Student: The target is a DUSAM domain-containing protein from Myxococcus, possibly just one domain of it: MSDELDWDPIRTLARRVLQGGEGLVLTDDIRTLLERTAREVGIGISEATDLLATDAGARTLLEECARRIREGSSRMVSSLNQMYRHKRAGDFDAARQVMRDVLAVERVPHYREVAQGQLDEMSDDP

The starting nanobody, numbered sequentially like the target, is: QVQLQESGGGLVQPGGSLRLSCAASGTIFHLTAMGWYRQAPGKERELVASIINRRRIKYAESVEGRFTISRDNVKNTLYLQMNSLKPEDTAMYYCRDELEDSWGQGTQVTVSS

Folding the sequences together gives this model.
Amino acid sequence: MSDELDWDPIRTLARRVLQGGEGLVLTDDIRTLLERTAREVGIGISEATDLLATDAGARTLLEECARRIREGSSRMVSSLNQMYRHKRAGDFDAARQVMRDVLAVERVPHYREVAQGQLDEMSDDP
Amino acid sequence: QVQLQESGGGLVQPGGSLRLSCAASGTIFHLTAMGWYRQAPGKERELVASIINRRRIKYAESVEGRFTISRDNVKNTLYLQMNSLKPEDTAMYYCRDELEDSWGQGTQVTVSS
Repeated sequence: MSDELDWDPIRTLARRVLQGGEGLVLTDDIRTLLERTAREVGIGISEATDLLATDAGARTLLEECARRIREGSSRMVSSLNQMYRHKRAGDFDAARQVMRDVLAVERVPHYREVAQGQLDEMSDDP
Repeated sequence: QVQLQESGGGLVQPGGSLRLSCAASGTIFHLTAMGWYRQAPGKERELVASIINRRRIKYAESVEGRFTISRDNVKNTLYLQMNSLKPEDTAMYYCRDELEDSWGQGTQVTVSS
């Protein structure tokens, strides 16, 4: 369970609250979801705890979680497309550099793992 | 936008085998982080197997040693080889692109005694 990522709940909450204008009520379930998601996207426990002290802070935390997930997904898809174009052209140095550039800015552990895994796979290439 | 279509489900006796396929239309790059999930009647959907890159493979404990996830980048297809099937493996099986958060429509696997 702890190795399994499921961001559908946080995406649903973000859609209702941030796009739909629904108020955020910090129930035990919502607190647990935000605490878990913050950890999964690389937000420190002290920062998350401080934000969860108020409904306004909880909204800020939700915004940041949603942003990191959205931006990380977009960055990874774009970067994988670019990396594969370089690999098809036989330019493995450029392909590796694409993934290193991702790792230079990416804070979300899941997306960092994908990028690092691609680098590891290319260590056997020219 | 990746589009996913599962196939290969069916009815099989306990102890039998099936190989599920998930055909992805779109760029080959979307198979980098993929998973197979299943949902039995009256239960929540659960992860069965995931593959990140070539080497980061995970299995649910209930299927480890019996199921094998793999992919063919030439055919742009994800596979789940299911051996030693049990009645508790009966479920709708879905493939998922973990990066784009996209799901297929599912293929039914029924293991009946």

All structures and binding effects here are computed rather than measured, so they may be mistaken.

The first design mutates N to E at position 53, in CDR2. The binder's N53 hydrogen-bonds to the target's Q118 and V114 backbone, and rests against G117. What would you expect this to do to binding?

Tutor: Probably weaken it. No reliable pose emerges. Glutamate cannot donate hydrogen bonds as asparagine does, and its charge may be unwelcome near the target's E113 and E121.

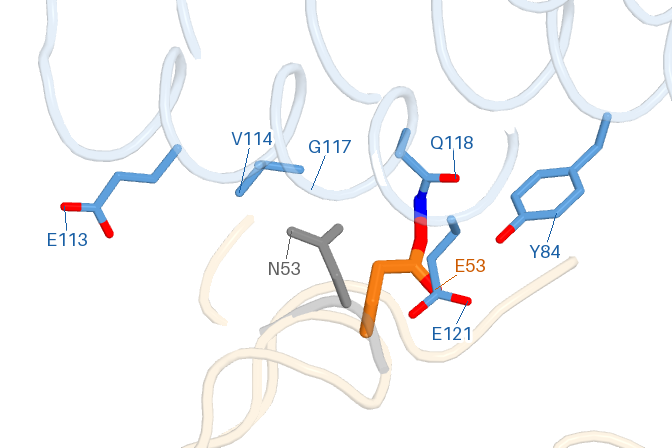
N to E at position 53 near target V114, G117 and Q118, with the old side chain gray, the new one orange and target residues blue. The close-ups each come from a single predicted structure, whose polar contacts are dashed; the text goes by what most predictions agree on, which may be fewer bonds.

Student: In CDR1, F29 lies against the target's Y84. What happens to binding with F to I at position 29?

Tutor: It likely goes down, and the binder's placement becomes uncertain. Isoleucine is hydrophobic too, but a branched chain may fit this surface less well than a flat ring.

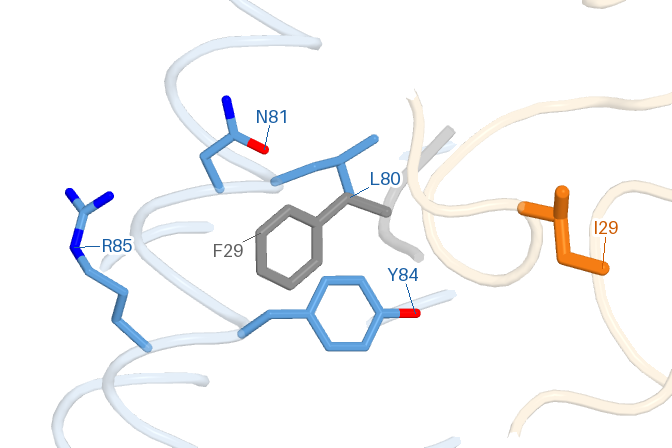
F to I at position 29, overlaid on the earlier pose, near target L80 and Y84.

Student: I52, in CDR2, touches the target's V114. Should I to N at position 52 bind worse than the current lead?

Tutor: Yes, worse in the prediction, with no dependable pose. A polar amide is presumably a poor partner for valine's methyl groups.

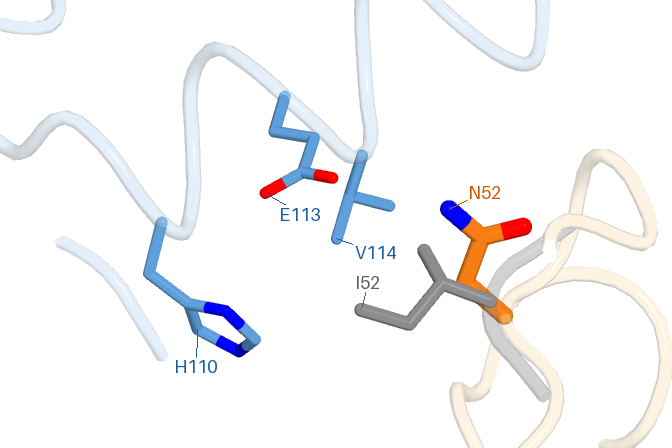
I to N at position 52, overlaid on the earlier pose, near target H110, E113 and V114.

Student: In CDR3, L99 nestles against the target's M76 and Y111, and its backbone hydrogen-bonds to S73. In the model, does L to P at position 99 tighten or loosen the complex?

Tutor: It loosens it, leaving the arrangement unclear. Proline has less reach, lacks a backbone NH and constrains the loop, any of which could disturb those contacts.

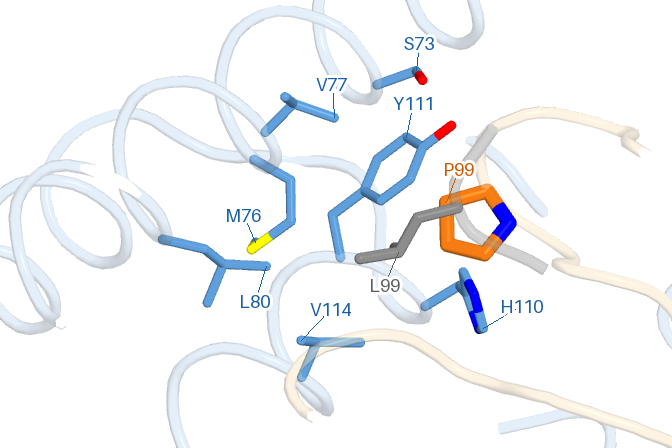
L to P at position 99, near target S73, M76 and Y111.

Student: T32, in CDR1, sits against the target's L80. Would T to S at position 32 be a gain or a loss?

Tutor: A predicted loss, without a trustworthy pose. Serine keeps the hydroxyl but drops the methyl group, which may be what meets the leucine.

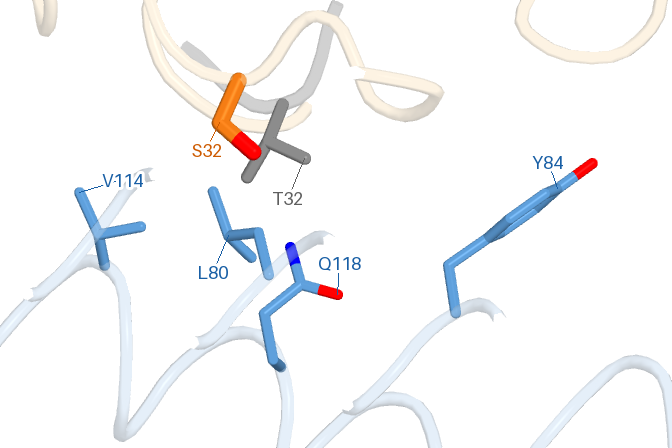
T to S at position 32, near target L80 and Q118.

Student: Back to N53, which bonds to the target's V114 backbone and Q118. What do you expect from N to K at position 53?

Tutor: Probably weaker binding, and the model settles on no clear pose. Positive charge might seem suited to the nearby glutamates, but lysine is likely too long to reproduce asparagine's close hydrogen bonds.

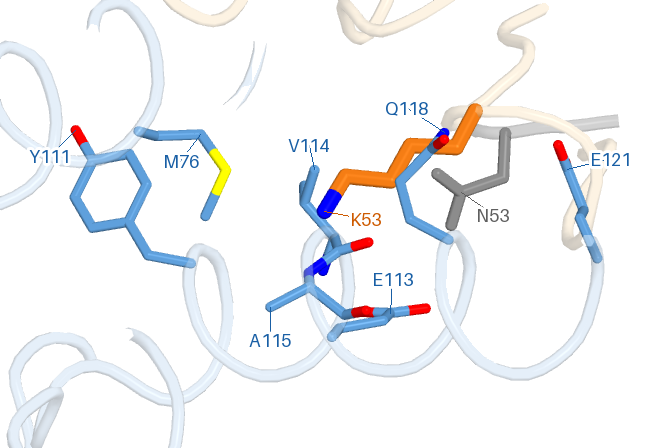
N to K at position 53, overlaid on the earlier pose, near target E113, V114 and Q118.

Student: What happens with I to P at position 52, replacing the side chain that meets the target's V114?

Tutor: Binding likely falls, with no firm placement. Proline is nonpolar, but its ring may miss the valine or distort the start of the CDR2 loop.

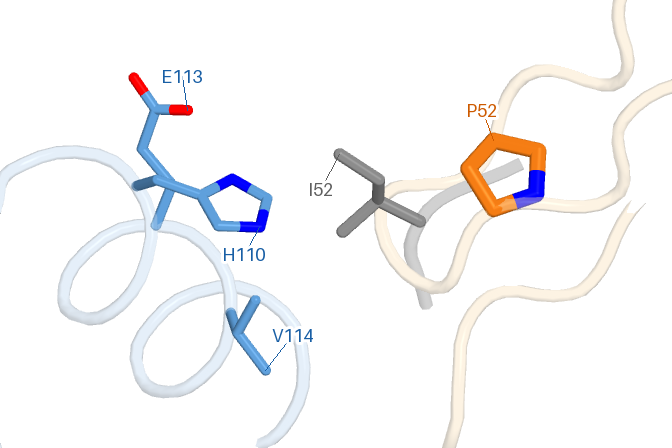
I to P at position 52, near target H110, E113 and V114.

Student: N53 also lies close against the target's G117. Should N to G at position 53 bind worse than the current lead?

Tutor: Yes, it should, and its pose is unresolved. Glycine has no side chain to bond or pack with, which suggests that asparagine contributes more than just being small.

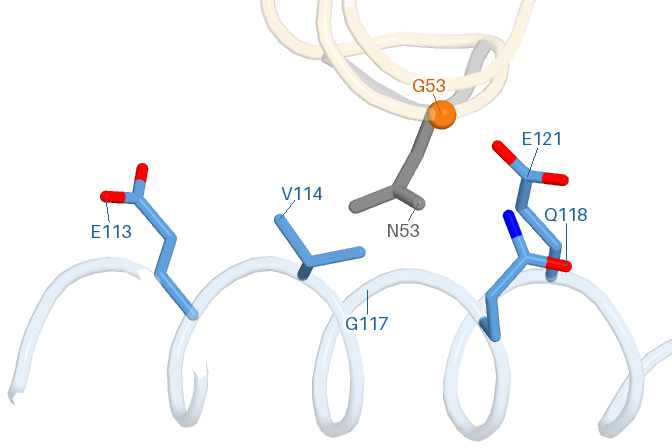
N to G at position 53, overlaid on the earlier pose, near target V114, G117 and Q118.

Student: R56, in CDR2, lies along the target's E113 and forms a salt bridge with it. Does R to N at position 56 tighten or loosen the modelled complex?

Tutor: It loosens it, and no convincing pose remains. Asparagine is shorter and neutral, so the missing salt bridge is a plausible cause.

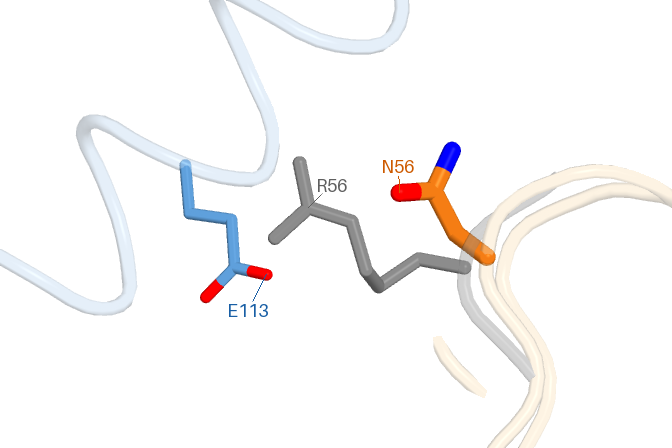
R to N at position 56, overlaid on the earlier pose, near target E113.

Student: Would R to S at position 56, replacing that same partner of E113, be a gain or a loss?

Tutor: A loss is predicted, again with uncertain geometry. Both neutral replacements point to a need for positive charge, length or both.

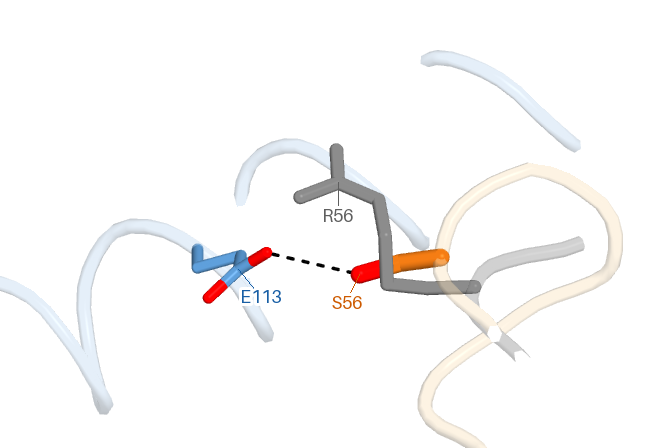
R to S at position 56, near target E113.

Student: What would you expect from N to W at position 53, where asparagine fits against the target's V114, G117 and Q118?

Tutor: Probably weaker binding, with no credible pose. The target's glycine lets the binder come close to the helix, and tryptophan may be too bulky to allow that approach.

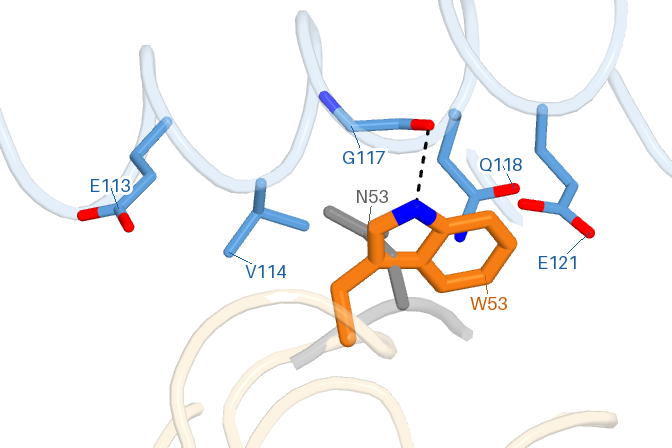
N to W at position 53, near target V114, G117 and Q118.

Student: What happens with I to T at position 52, opposite the target's V114?

Tutor: Binding likely drops, and the placement is doubtful. Threonine keeps isoleucine's branching but is smaller and more polar, so branching alone seems insufficient.

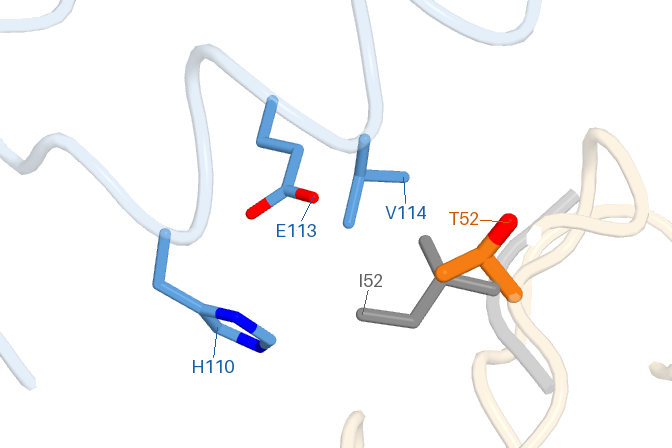
I to T at position 52, overlaid on the earlier pose, near target H110, E113 and V114.

Student: Returning to F29 and its contact with the target's Y84, should F to H at position 29 bind worse than the current lead?

Tutor: No, it should bind far better, and this design becomes the current lead. H29 rests on the target's L80, while the binder's neighbouring H30 lies against Y84. R56 no longer packs against E113. Histidine keeps a flat ring, unlike isoleucine, and being smaller and more polar than phenylalanine may let CDR1 settle differently. The contacts alone don't explain so large a gain.

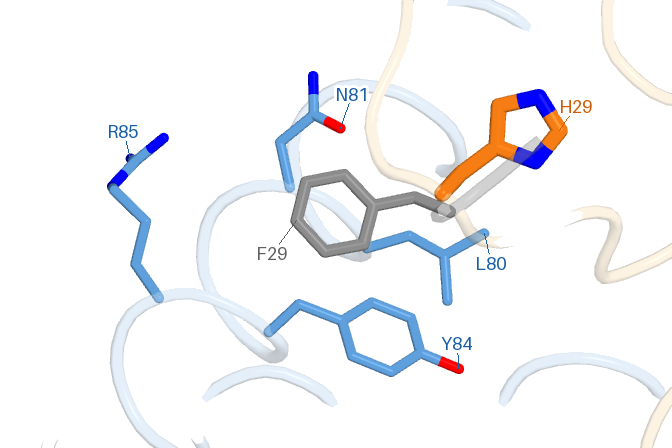
F to H at position 29, near target L80, N81 and Y84.

Student: With H29 carried forward, N53 bonds to the target's E113 backbone and Q118, still touching G117. In the model, does N to D at position 53 tighten or loosen the complex?

Tutor: It loosens it greatly. D53 touches G117 and E121, but loses both hydrogen bonds and puts its negative charge beside that of E121. Elsewhere, H30 leaves Y84, while I52 packs against the target's E113 and V114, and the binder's R55 gains a salt bridge to D120. Since aspartate is nearly asparagine's shape, the lost donor and the repulsion probably outweigh those additions.

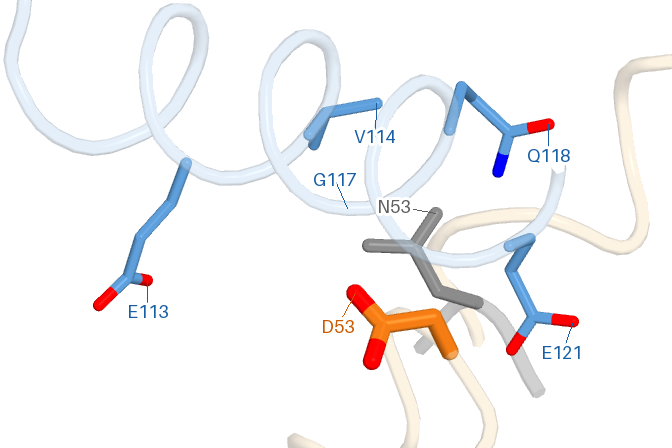
N to D at position 53, near target E113, G117, Q118 and E121.

Student: Would T to W at position 32, where threonine meets the target's L80, be a gain or a loss?

Tutor: A large predicted loss, with no reliable pose. Tryptophan probably crowds the site. Taken with the serine result, this suggests a snug space about the size of threonine.

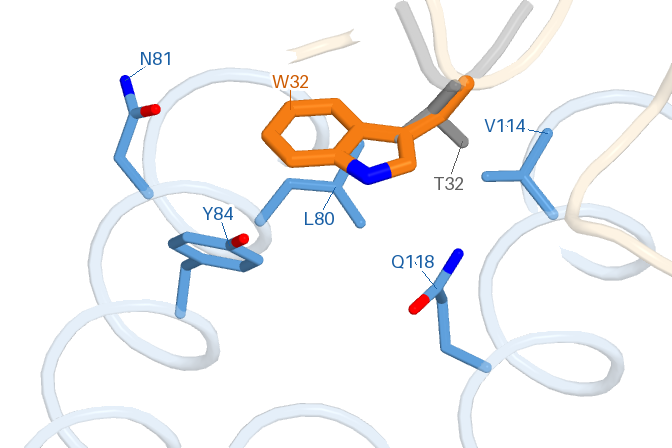
T to W at position 32, near target L80, Y84 and Q118.

Student: E100, in CDR3, leans on the target's V77. What would you expect E to F at position 100 to do?

Tutor: Probably weaken binding a great deal. F100 still touches V77, so the contacts don't account for the drop. A hydrophobic neighbour evidently doesn't guarantee that a more hydrophobic side chain will help.

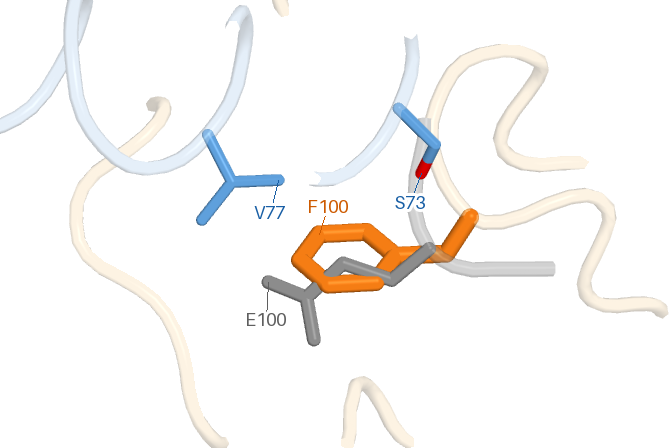
E to F at position 100, near target S73 and V77.

Student: In the current lead, I52 only grazes the target's H110 and V114. What happens with I to P at position 52 in this setting?

Tutor: Binding likely falls sharply, and no clear pose emerges. With so little direct contact to lose, isoleucine may also matter for supporting the loop that presents N53.

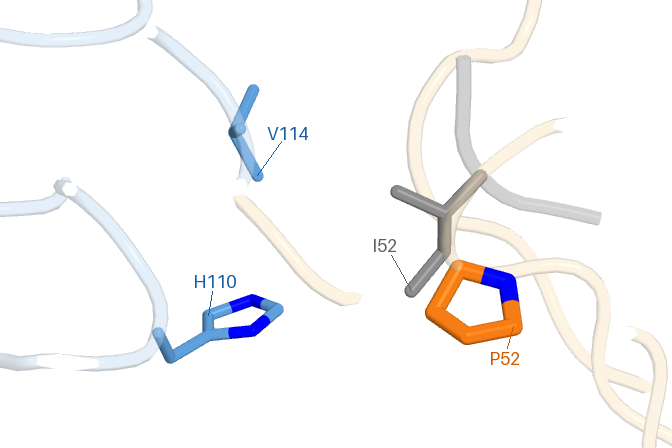
I to P at position 52, near target H110 and V114.

Student: L99 still contacts the target's M76 and Y111, with its backbone bonded to S73. Should L to G at position 99 bind worse than the current lead?

Tutor: Yes, far worse by prediction, and the pose is uncertain. Glycine could still make a backbone bond, but it likely leaves the hydrophobic patch uncovered and the loop floppier.

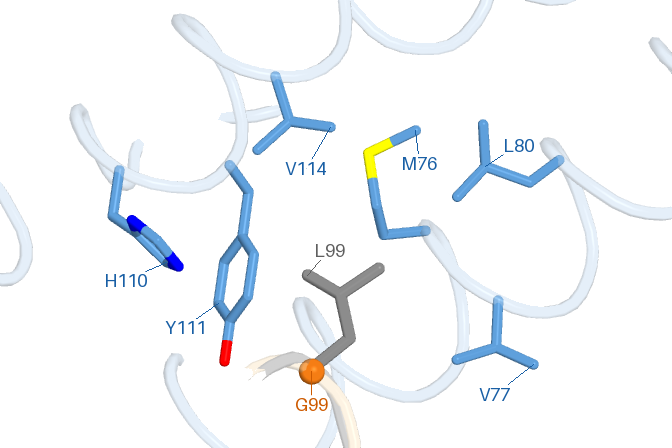
L to G at position 99, overlaid on the earlier pose, near target M76 and Y111.

Student: Does L to I at position 99, at that same M76 and Y111 patch, tighten or loosen the modelled complex?

Tutor: It tightens it, making this design the current lead. I99 keeps the backbone bond to S73 and the contact with M76, but packs against V114 instead of Y111. Unlike proline or glycine, isoleucine preserves leucine's hydrophobic bulk, and branching nearer the backbone may fit the patch better.

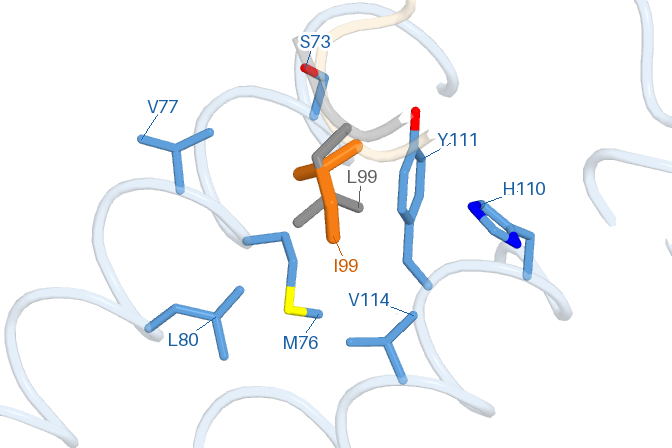
L to I at position 99, near target S73, M76, Y111 and V114.

Student: Which design is best overall?

Tutor: The one combining F to H at position 29 with L to I at position 99. It has a confidently modelled interface and is predicted to bind far better than the start: QVQLQESGGGLVQPGGSLRLSCAASGTIHHLTAMGWYRQAPGKERELVASIINRRRIKYAESVEGRFTISRDNVKNTLYLQMNSLKPEDTAMYYCRDEIEDSWGQGTQVTVSS

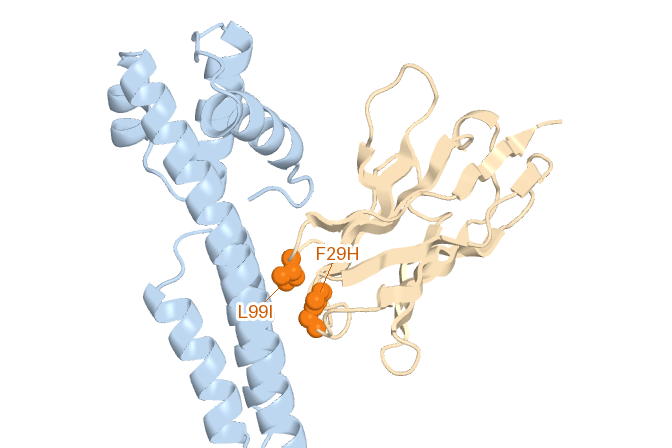
The final complex, with the target pale blue, the binder pale orange and the side chains that differ from the start as orange spheres.

Student: So what does this target want from a binder?

Tutor: The predictions favor closely fitted side chains on its helices. In CDR1, that means histidine at 29 and compact threonine at 32, both on the target's L80, with H30 on Y84. In CDR3, it means a medium-sized hydrophobic residue at 99, preferably isoleucine against M76 and V114, and keeping E100 beside V77.

In CDR2, they favor isoleucine at 52, asparagine's small neutral amide at 53 to bond with Q118 and the helix backbone, and arginine at 56, which ends up forming salt bridges with the target's D3 and E113. The final model also pairs the binder's R54 with E121, D101 with R11 and W103 with D8, though no mutation tests these.

The predictions argue against charge, bulk or glycine at 53, polar residues or proline at 52, and short neutral residues at 56. They also disfavor serine or tryptophan at 32, isoleucine at 29, phenylalanine at 100, and proline or glycine at 99.